# A nanobody against a GFA family protein

The binder covers a patch of strands and loops on a GFA family protein from Gammaproteobacteria. This surface mixes aromatic side chains with small polar residues, exposed backbone and positive charges.

The target: MATSLVATCTCGGFRFESEREPIFQLTCHCLHCRQVSQAPSTNFAFFKLAESEVKGKTVVHSFTTDSGTKTIRETCATCGEMLLDRTEGFPQIIGVVADRIQPPYEFQARCHVWVASKCNEVAVPEGVKMFAGNMH

The starting binder, a nanobody of 117 residues: QVQLVESGGGLVQAGDSLRLSCAASGRDFSIISMGWFRQAPGKERERVASILLSDDDTDYADSVKGRFTISRDNAKRTLYLQMNTLKPEDTAVYYCAAASSSDYEYWGQGTQVTVSS

The predicted pose of the binder on its target:
Amino acid sequence: MATSLVATCTCGGFRFESEREPIFQLTCHCLHCRQVSQAPSTNFAFFKLAESEVKGKTVVHSFTTDSGTKTIRETCATCGEMLLDRTEGFPQIIGVVADRIQPPYEFQARCHVWVASKCNEVAVPEGVKMFAGNMH
Amino acid sequence: QVQLVESGGGLVQAGDSLRLSCAASGRDFSIISMGWFRQAPGKERERVASILLSDDDTDYADSVKGRFTISRDNAKRTLYLQMNTLKPEDTAVYYCAAASSSDYEYWGQGTQVTVSS
């Protein structure tokens, strides 16, 4: 029995599909995510790219992490919503902004990253691992 | 914390083989992938090969496909890179790395591989 997970942007110009559940899920508190999403954090679900379909035009935004790895965030070319996370070190996986994934999917973070820049009023659930920056 | 230590580098001639090893110590149950990267002088570091720990799914840079093989031994906590048919352009410092998110957070010190004509 296959489960199909679908993510779209608000305008409908972008669509992601996966026949498999995500490999892992995390909540990112970095300043870049907070600025782009206009929210205190961003939830990501990561999938195998070979088991996924991506349609729609995006704008690429790249930066280099402290480890020297180039990371790419993609926003919808039409509405500007942040949708995808890709990295040159991880060509076999793709990250999707989990809030865009349609029900009945429920997000559960395995960990929180970049909590050194977390908003003070945001709580991390009990029992969830936290990392000041990237996971260490 | 995870510590990674590479070994097995050296000077070889074109066409030779080498096997690199990466010993992992410490504990981090959140590691999802390990990989090999390399950096030649004056060039950016590049991914050579990676392996997902959940199902051993592997990926290789185009420049090494068919020549290099990534593998691991869970009992010994060791990652390997078998490098066959080496070319002078494979000359680089090779790094073992481990990732617990969408980024590689743990890195070894590197081991030099030099391939002469």
């Amino acid at each position: 029995m296959a489960t199909s997970l679908v993510a779209t942007c608000t305008c409908g110009g972008f669509r992601f599909e996966s026949e498999r559940e995500p490999i892992f899920q995390l909540t990112c508190h970095c300043l870049h995510c907070r600025q782009v999403s206009q929210a205190p954090s961003t939830n990501f679900a990561f999938f195998k790219l070979a088991e996924s379909e991506v349609k729609g035009k995006t704008v690429v935004h790249s930066f280099t992490t402290d480890s020297g790895t180039k990371t790419i965030r993609e926003t919808c070319a039409t509405c500007g919503e942040m949708l995808l996370d890709r990295t040159e070190g991880f060509p076999q996986i793709i990250g999707v902004v989990a809030d865009r994934i349609q029900p009945p999917y429920e997000f559960q973070a395995r960990c929180h990253v970049w909590v050194a820049s977390k908003c003070n009023e945001v709580a991390v659930p009990e029992g969830v691992k936290m990392f000041a920056g990237n996971m260490h | 914390q995870v510590q990674l230590v590479e070994s097995g580098g050296g000077l070889v001639q074109a066409g030779d083989s080498l096997r690199l090893s990466c010993a992992a110590s410490g504990r981090d149950f959140s590691i999802i992938s390990m990989g090999w990267f390399r950096q030649a002088p004056g060039k950016e570091r590049e991914r050579v090969a990676s392996i997902l720990l959940s199902d051993d799914d592997t990926d290789y840079a185009d420049s090494v496909k068919g020549r290099f093989t990534i593998s691991r031994d869970n009992a010994k906590r060791t990652l390997y890179l078998q490098m066959n048919t080496l070319k002078p352009e494979d000359t680089a410092v090779y790094y073992c790395a481990a990732a617990s998110s969408s980024d590689y957070e743990y890195w070894g010190q590197g081991t030099q591989v030099t391939v002469s004509s």

Positions are numbered sequentially along each chain, not by an antibody convention. All structures and effects on binding here are computed predictions, not laboratory measurements. Each round alters the running best, initially the starting binder.

## Round 1: Y to L at position 104

In the binder's CDR3, Y104 lies against the target's G89 and F90 and hydrogen-bonds to the G89 backbone. Does leucine improve binding, or is it a liability?

Result: It's a predicted liability. The variant has no reliable placement on the target. Leucine stays hydrophobic, but probably cannot replace tyrosine's broad ring and hydroxyl.

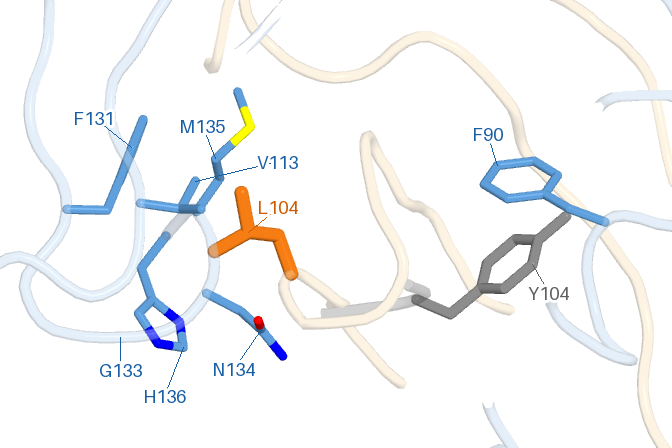
Y to L at position 104, overlaid on the earlier pose near target F90 and F131, with the old side chain gray, the new one orange and target residues blue. Each close-up shows one of several predicted models, with close polar atoms joined by dashes; some don't hold up in repeat predictions, and the text doesn't count them.

## Round 2: D to I at position 28

D28, in the binder's CDR1, forms a salt bridge with the target's K129. How would you rate isoleucine here?

Result: Harmful to predicted binding, most likely. The binder's position becomes uncertain, perhaps because a hydrophobic side chain offers the lysine no countercharge.

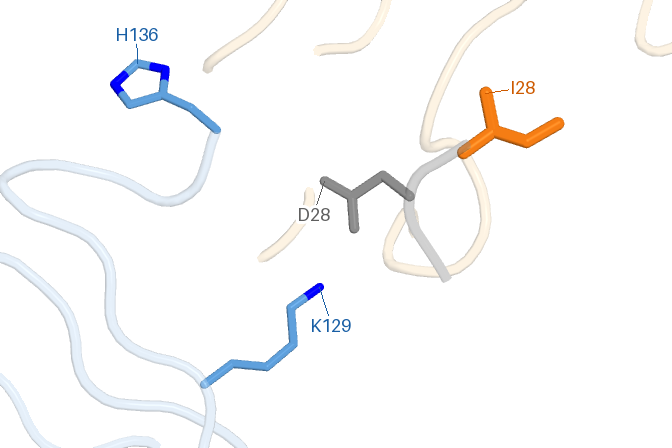
D to I at position 28, overlaid on the earlier pose beside target K129 and H136.

## Round 3: L to D at position 52

The binder's L52, in CDR2, rests against the target's K48, Q92 and I93. Would dropping the aspartate variant from the panel mean missing a better binder?

Result: No, drop it; predicted binding declines sharply. No convincing complex emerges. Even with a lysine nearby, burying a charge against the target's I93 is probably costly.

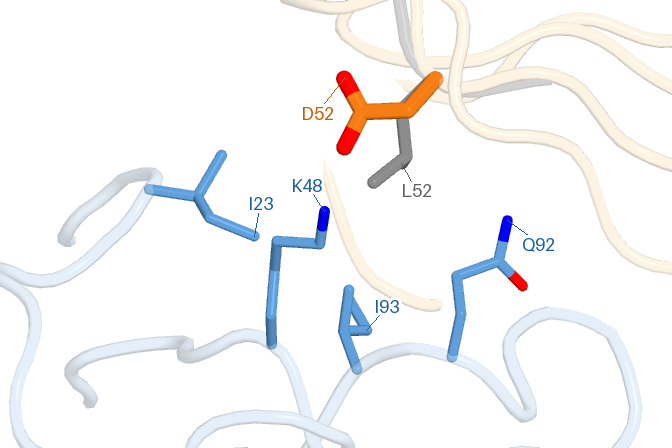
L to D at position 52, overlaid on the earlier pose among target I23, K48, Q92 and I93.

## Round 4: S to D at position 30

The binder's S30, in CDR1, hydrogen-bonds through its backbone to the target's R110. Is the aspartate variant predicted to improve on the running best?

Result: Yes, a large predicted improvement, and it becomes the running best. The backbone bond persists. Elsewhere, binder F37 meets target T69, binder R47 bonds to the target's E88 backbone, and binder D57 bonds through its backbone to target Q92. Binder S100 and E105 lose touch with target M135 and N134, respectively.

A negative charge may suit the neighbourhood of the target's R110 and K129, but D30 forms no salt bridge, so its own contacts don't explain the gain.

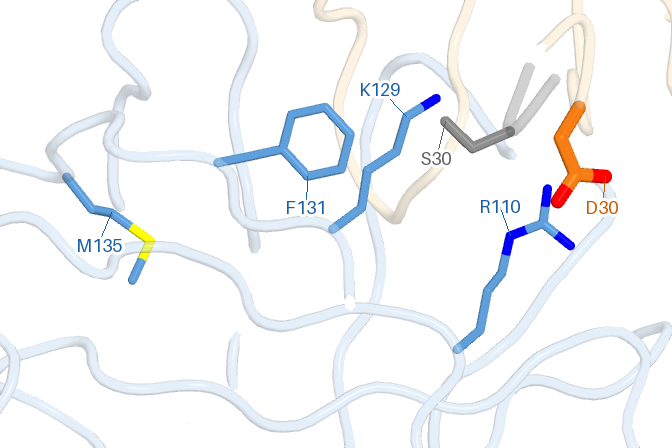
S to D at position 30, with target R110, K129, F131 and M135.

## Round 5: S to T at position 101

In the running best, now carrying D30, CDR3 residue S101 touches the target's F131. Does threonine make a better or a worse binder?

Result: A worse binder, by prediction. T101 touches target V113 instead, while binder E105 loses target F131 and binder D57 stops packing against target Q92. The extra methyl group may nudge the loop out of position.

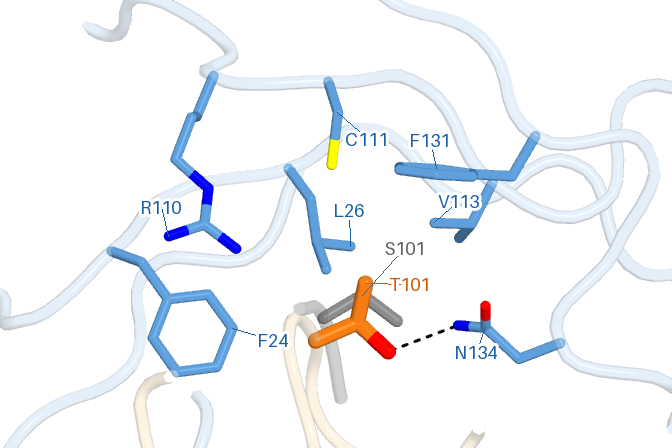
S to T at position 101, near target R110, V113 and F131.

## Round 6: S to T at position 102, D to K at position 103

In CDR3, binder S102 touches target F46 and bonds through its backbone to target T87. Binder D103 hydrogen-bonds to the target's T65, S67 and T69 and lies against T65 and W114. Do threonine and lysine improve binding, or are they a liability?

Result: They're a severe predicted liability, leaving no dependable binding pose. A long, positive lysine plausibly fits poorly among hydroxyls that suit aspartate, though neither change is tested alone.

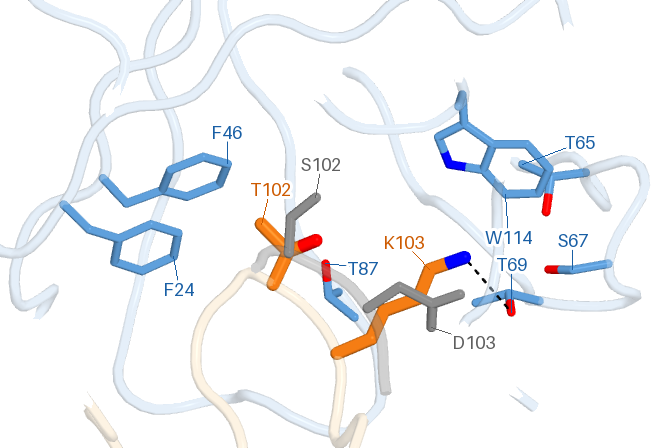
S to T at position 102 and D to K at position 103, with target F46, T65, S67, T69, T87 and W114.

## Round 7: I to G at position 32, A to L at position 99

The binder's I32, in CDR1, contacts the target's F24 and R110, and its A99, in CDR3, sits against target F90. How would you rate glycine and leucine together?

Result: Very harmful to predicted binding, most likely. The complex can no longer be modelled with confidence. Glycine may leave a cavity and leucine may crowd the target's F90; either could be responsible.

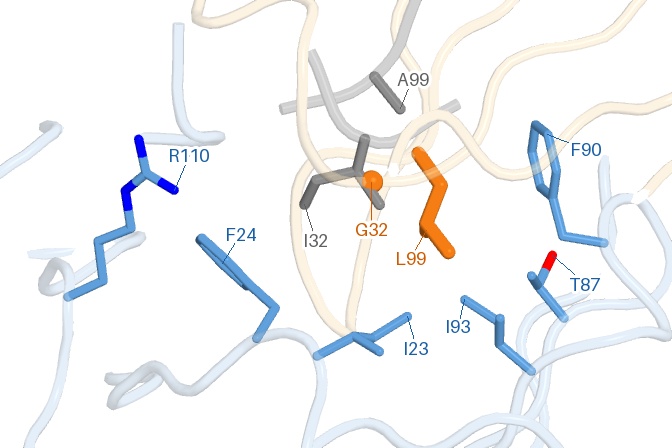
I to G at position 32 and A to L at position 99, near target F24, F90 and R110.

## Round 8: D to I at position 59

D59, in the binder's CDR2, lies against the target's P91 and Q92. If we set the isoleucine variant aside, do we miss a better binder?

Result: No; predicted binding falls steeply. Isoleucine keeps both contacts, but binder S50 loses its hydrogen bond to target Q92, and binder F37 and R47 stop packing against target T69 and G89, respectively. Aspartate may help organize its neighbours.

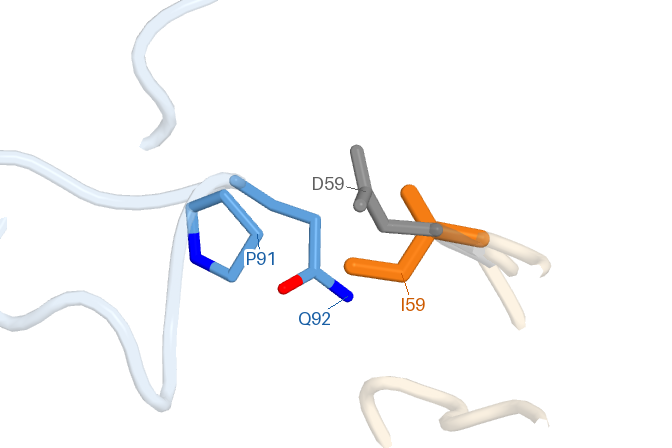
D to I at position 59, beside target P91 and Q92.

## Round 9: D to E at position 55

The binder's D55, in CDR2, both packs against the target's K48 and forms a salt bridge with it. Would you expect glutamate to improve on the running best?

Result: No, a large step backward in predicted binding. E55 bridges to the target's R20 as well as K48, but no longer packs against the lysine. Binder E105 gains target M135, while binder F37 loses target T69. The shorter acid may seat the loop more snugly; an added salt bridge guarantees nothing.

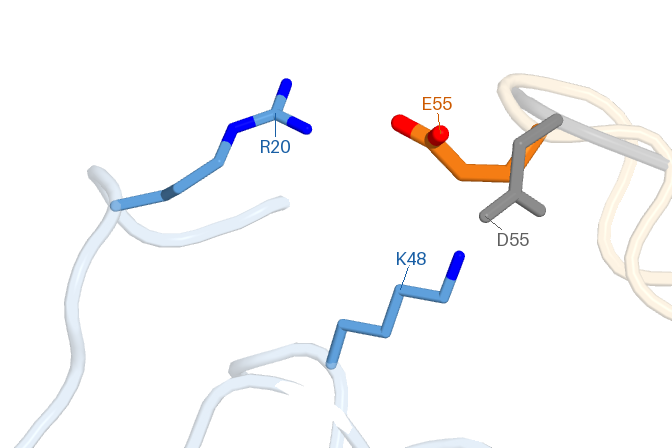
D to E at position 55, with target R20 and K48.

## Round 10: D to S at position 28, D to I at position 57

Binder D28 now only grazes target K129. In CDR2, binder D57 lies against the target's K48 and Q92, forming a salt bridge with the first and a backbone hydrogen bond with the second. Do serine and isoleucine make a better or a worse binder?

Result: A worse binder is predicted. S28 has no lasting contact, and I57 keeps target Q92 but loses K48. Binder R45 also loses its bond to the target's S67 backbone. The missing salt bridge is a plausible cause, but the two changes cannot be separated.

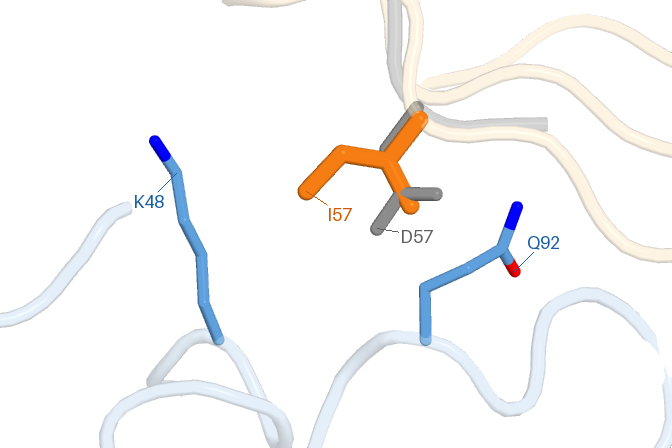
D to I at position 57, with target K48 and Q92.

## Round 11: T to Q at position 58

The binder's T58, in CDR2, only brushes the target's Q92. Does glutamine help binding, or is it a liability?

Result: It's a liability in the prediction. Q58 stays just as marginal. Binder F29 gains target F131, but the framework's F37, R45 and R47 lose their respective contacts with target T69, S67 and E88. Nothing local explains this; threonine may support the strand's shape.

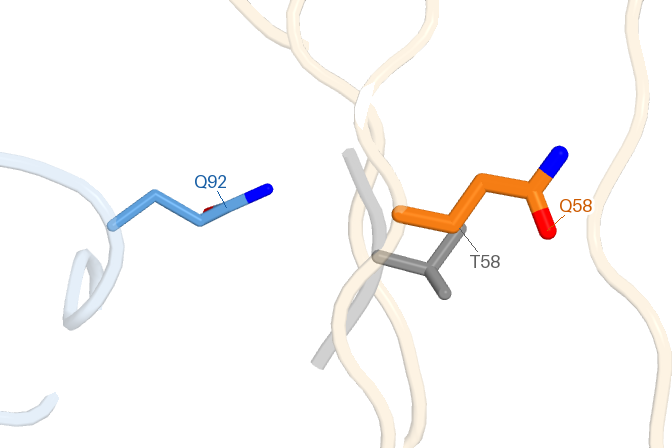
T to Q at position 58, beside target Q92.

## Round 12: D to P at position 59

Binder D59 still rests against the target's P91 and Q92. How would you rate proline here?

Result: Most likely very harmful to predicted binding. Proline keeps both contacts and binder W107 gains target H136, but binder S50 and D57 lose hydrogen bonds to target Q92. Isoleucine also cost the S50 bond, suggesting that aspartate supports this polar network in a way neither nonpolar residue can.

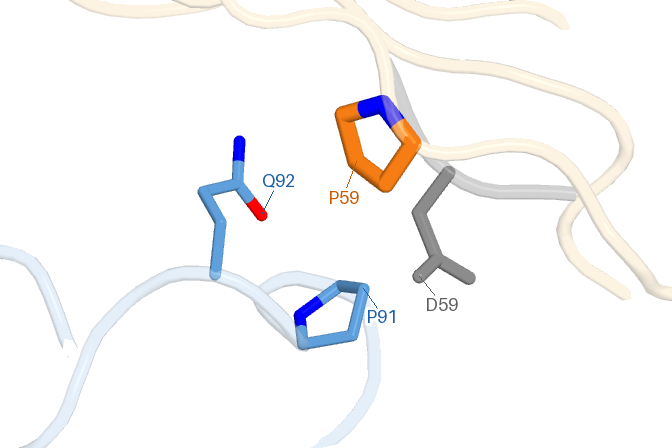
D to P at position 59, beside target P91 and Q92.

## Round 13: Y to D at positions 104 and 106

In CDR3, binder Y104 covers the target's G89 and F90 and bonds to the G89 backbone, while binder Y106 only skims target K129 and F131. Would leaving out the double aspartate variant mean missing a better binder?

Result: No, leave it out; predicted binding drops greatly, with no trustworthy pose. Given round 1, losing the ring at position 104 probably contributes, though position 106 may also matter.

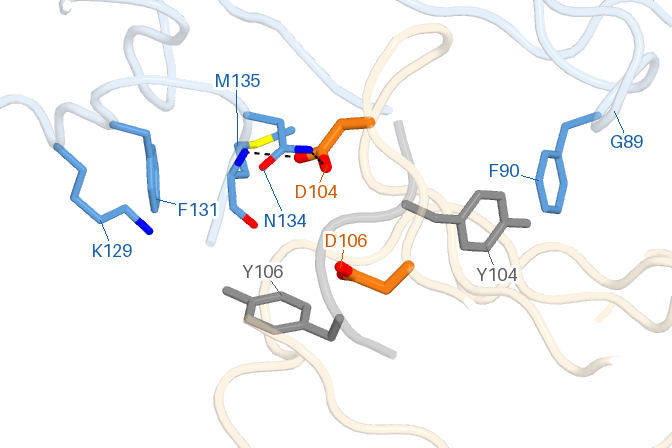
Y to D at positions 104 and 106, near target G89, F90, K129 and F131.

## Round 14: S to M at position 100, S to N at position 102

In CDR3, binder S100 touches target F131 and binder S102 touches target F46; their backbones bond to the target's R110 and T87, respectively. Are methionine and asparagine predicted to improve on the running best?

Result: Yes, a predicted improvement, and both are carried forward. The old contacts survive, and M100 also reaches target K129. N102 additionally nestles against the target's F24, L26 and W114 and hydrogen-bonds to its D85. The larger side chains seem to fill spare room, with the amide serving a polar partner in a hydrophobic pocket. Neither can be credited alone.

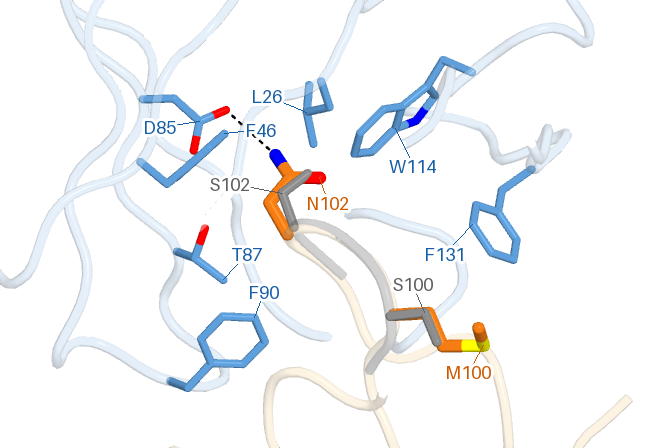
S to M at position 100 and S to N at position 102, with target L26, F46, D85, W114 and F131.

## Round 15: D to N at position 103, Y to V at position 104

In the new running best, binder D103 hydrogen-bonds to the target's T65 and S67, and binder Y104 retains its contacts with target G89 and F90. Do asparagine and valine make a better or a worse binder?

Result: A much worse binder, as modelled. N103 bonds to target T71 instead, and V104 keeps only target F90. Binder D30 gains a salt bridge to target K129, but other shifts cost binder D57 its bridge to target K48 and binder M100 its bond to target R110. Losing the acid, the ring or both probably unsettles CDR3.

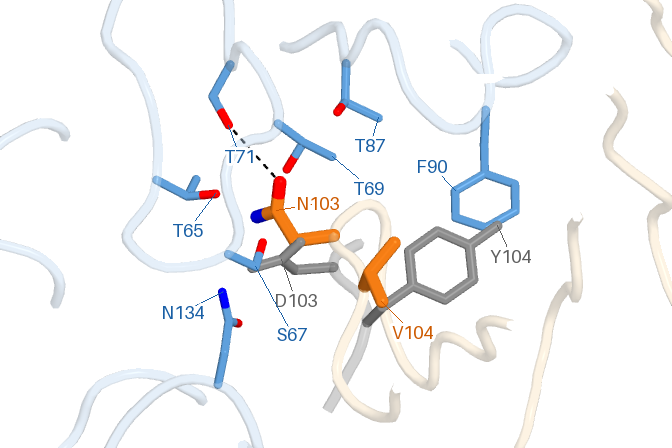
D to N at position 103 and Y to V at position 104, near target T65, S67, T71 and F90.

## The overall best

The best design comes from round 14 and carries D30, M100 and N102. It has a confidently modelled interface and is predicted to bind far better than the starting binder.

Its sequence: QVQLVESGGGLVQAGDSLRLSCAASGRDFDIISMGWFRQAPGKERERVASILLSDDDTDYADSVKGRFTISRDNAKRTLYLQMNTLKPEDTAVYYCAAAMSNDYEYWGQGTQVTVSS

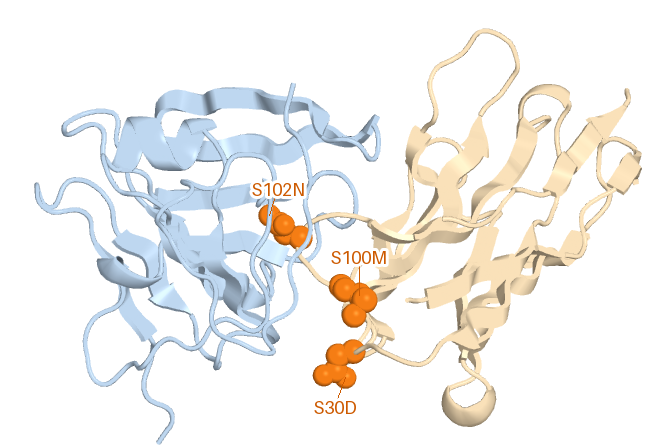
The whole final complex, with the target pale blue, the binder pale orange and side chains that differ from the start as orange spheres.

## What this target wants

In CDR3, the predictions favor tyrosine at position 104 over the target's G89 and F90, aspartate at 103 beside its T65 and S67, and a small serine at 101. They favor flexible methionine at 100 paired with asparagine at 102, which reaches the target's aromatic pocket and D85. Alanine at 99 and isoleucine at 32 are worth keeping, though they are only changed together.

In CDR1, aspartate is preferred at positions 28 and 30, near the target's K129 and R110. CDR2 needs hydrophobic leucine at 52 against target I93, short acids at 55 and probably 57 facing target K48, and threonine at 58 and aspartate at 59 beside target Q92.

The predictions argue against charge at position 52, nonpolar replacements for these aspartates, loss of the ring at 104, and even modest enlargement at 55, 58 or 101.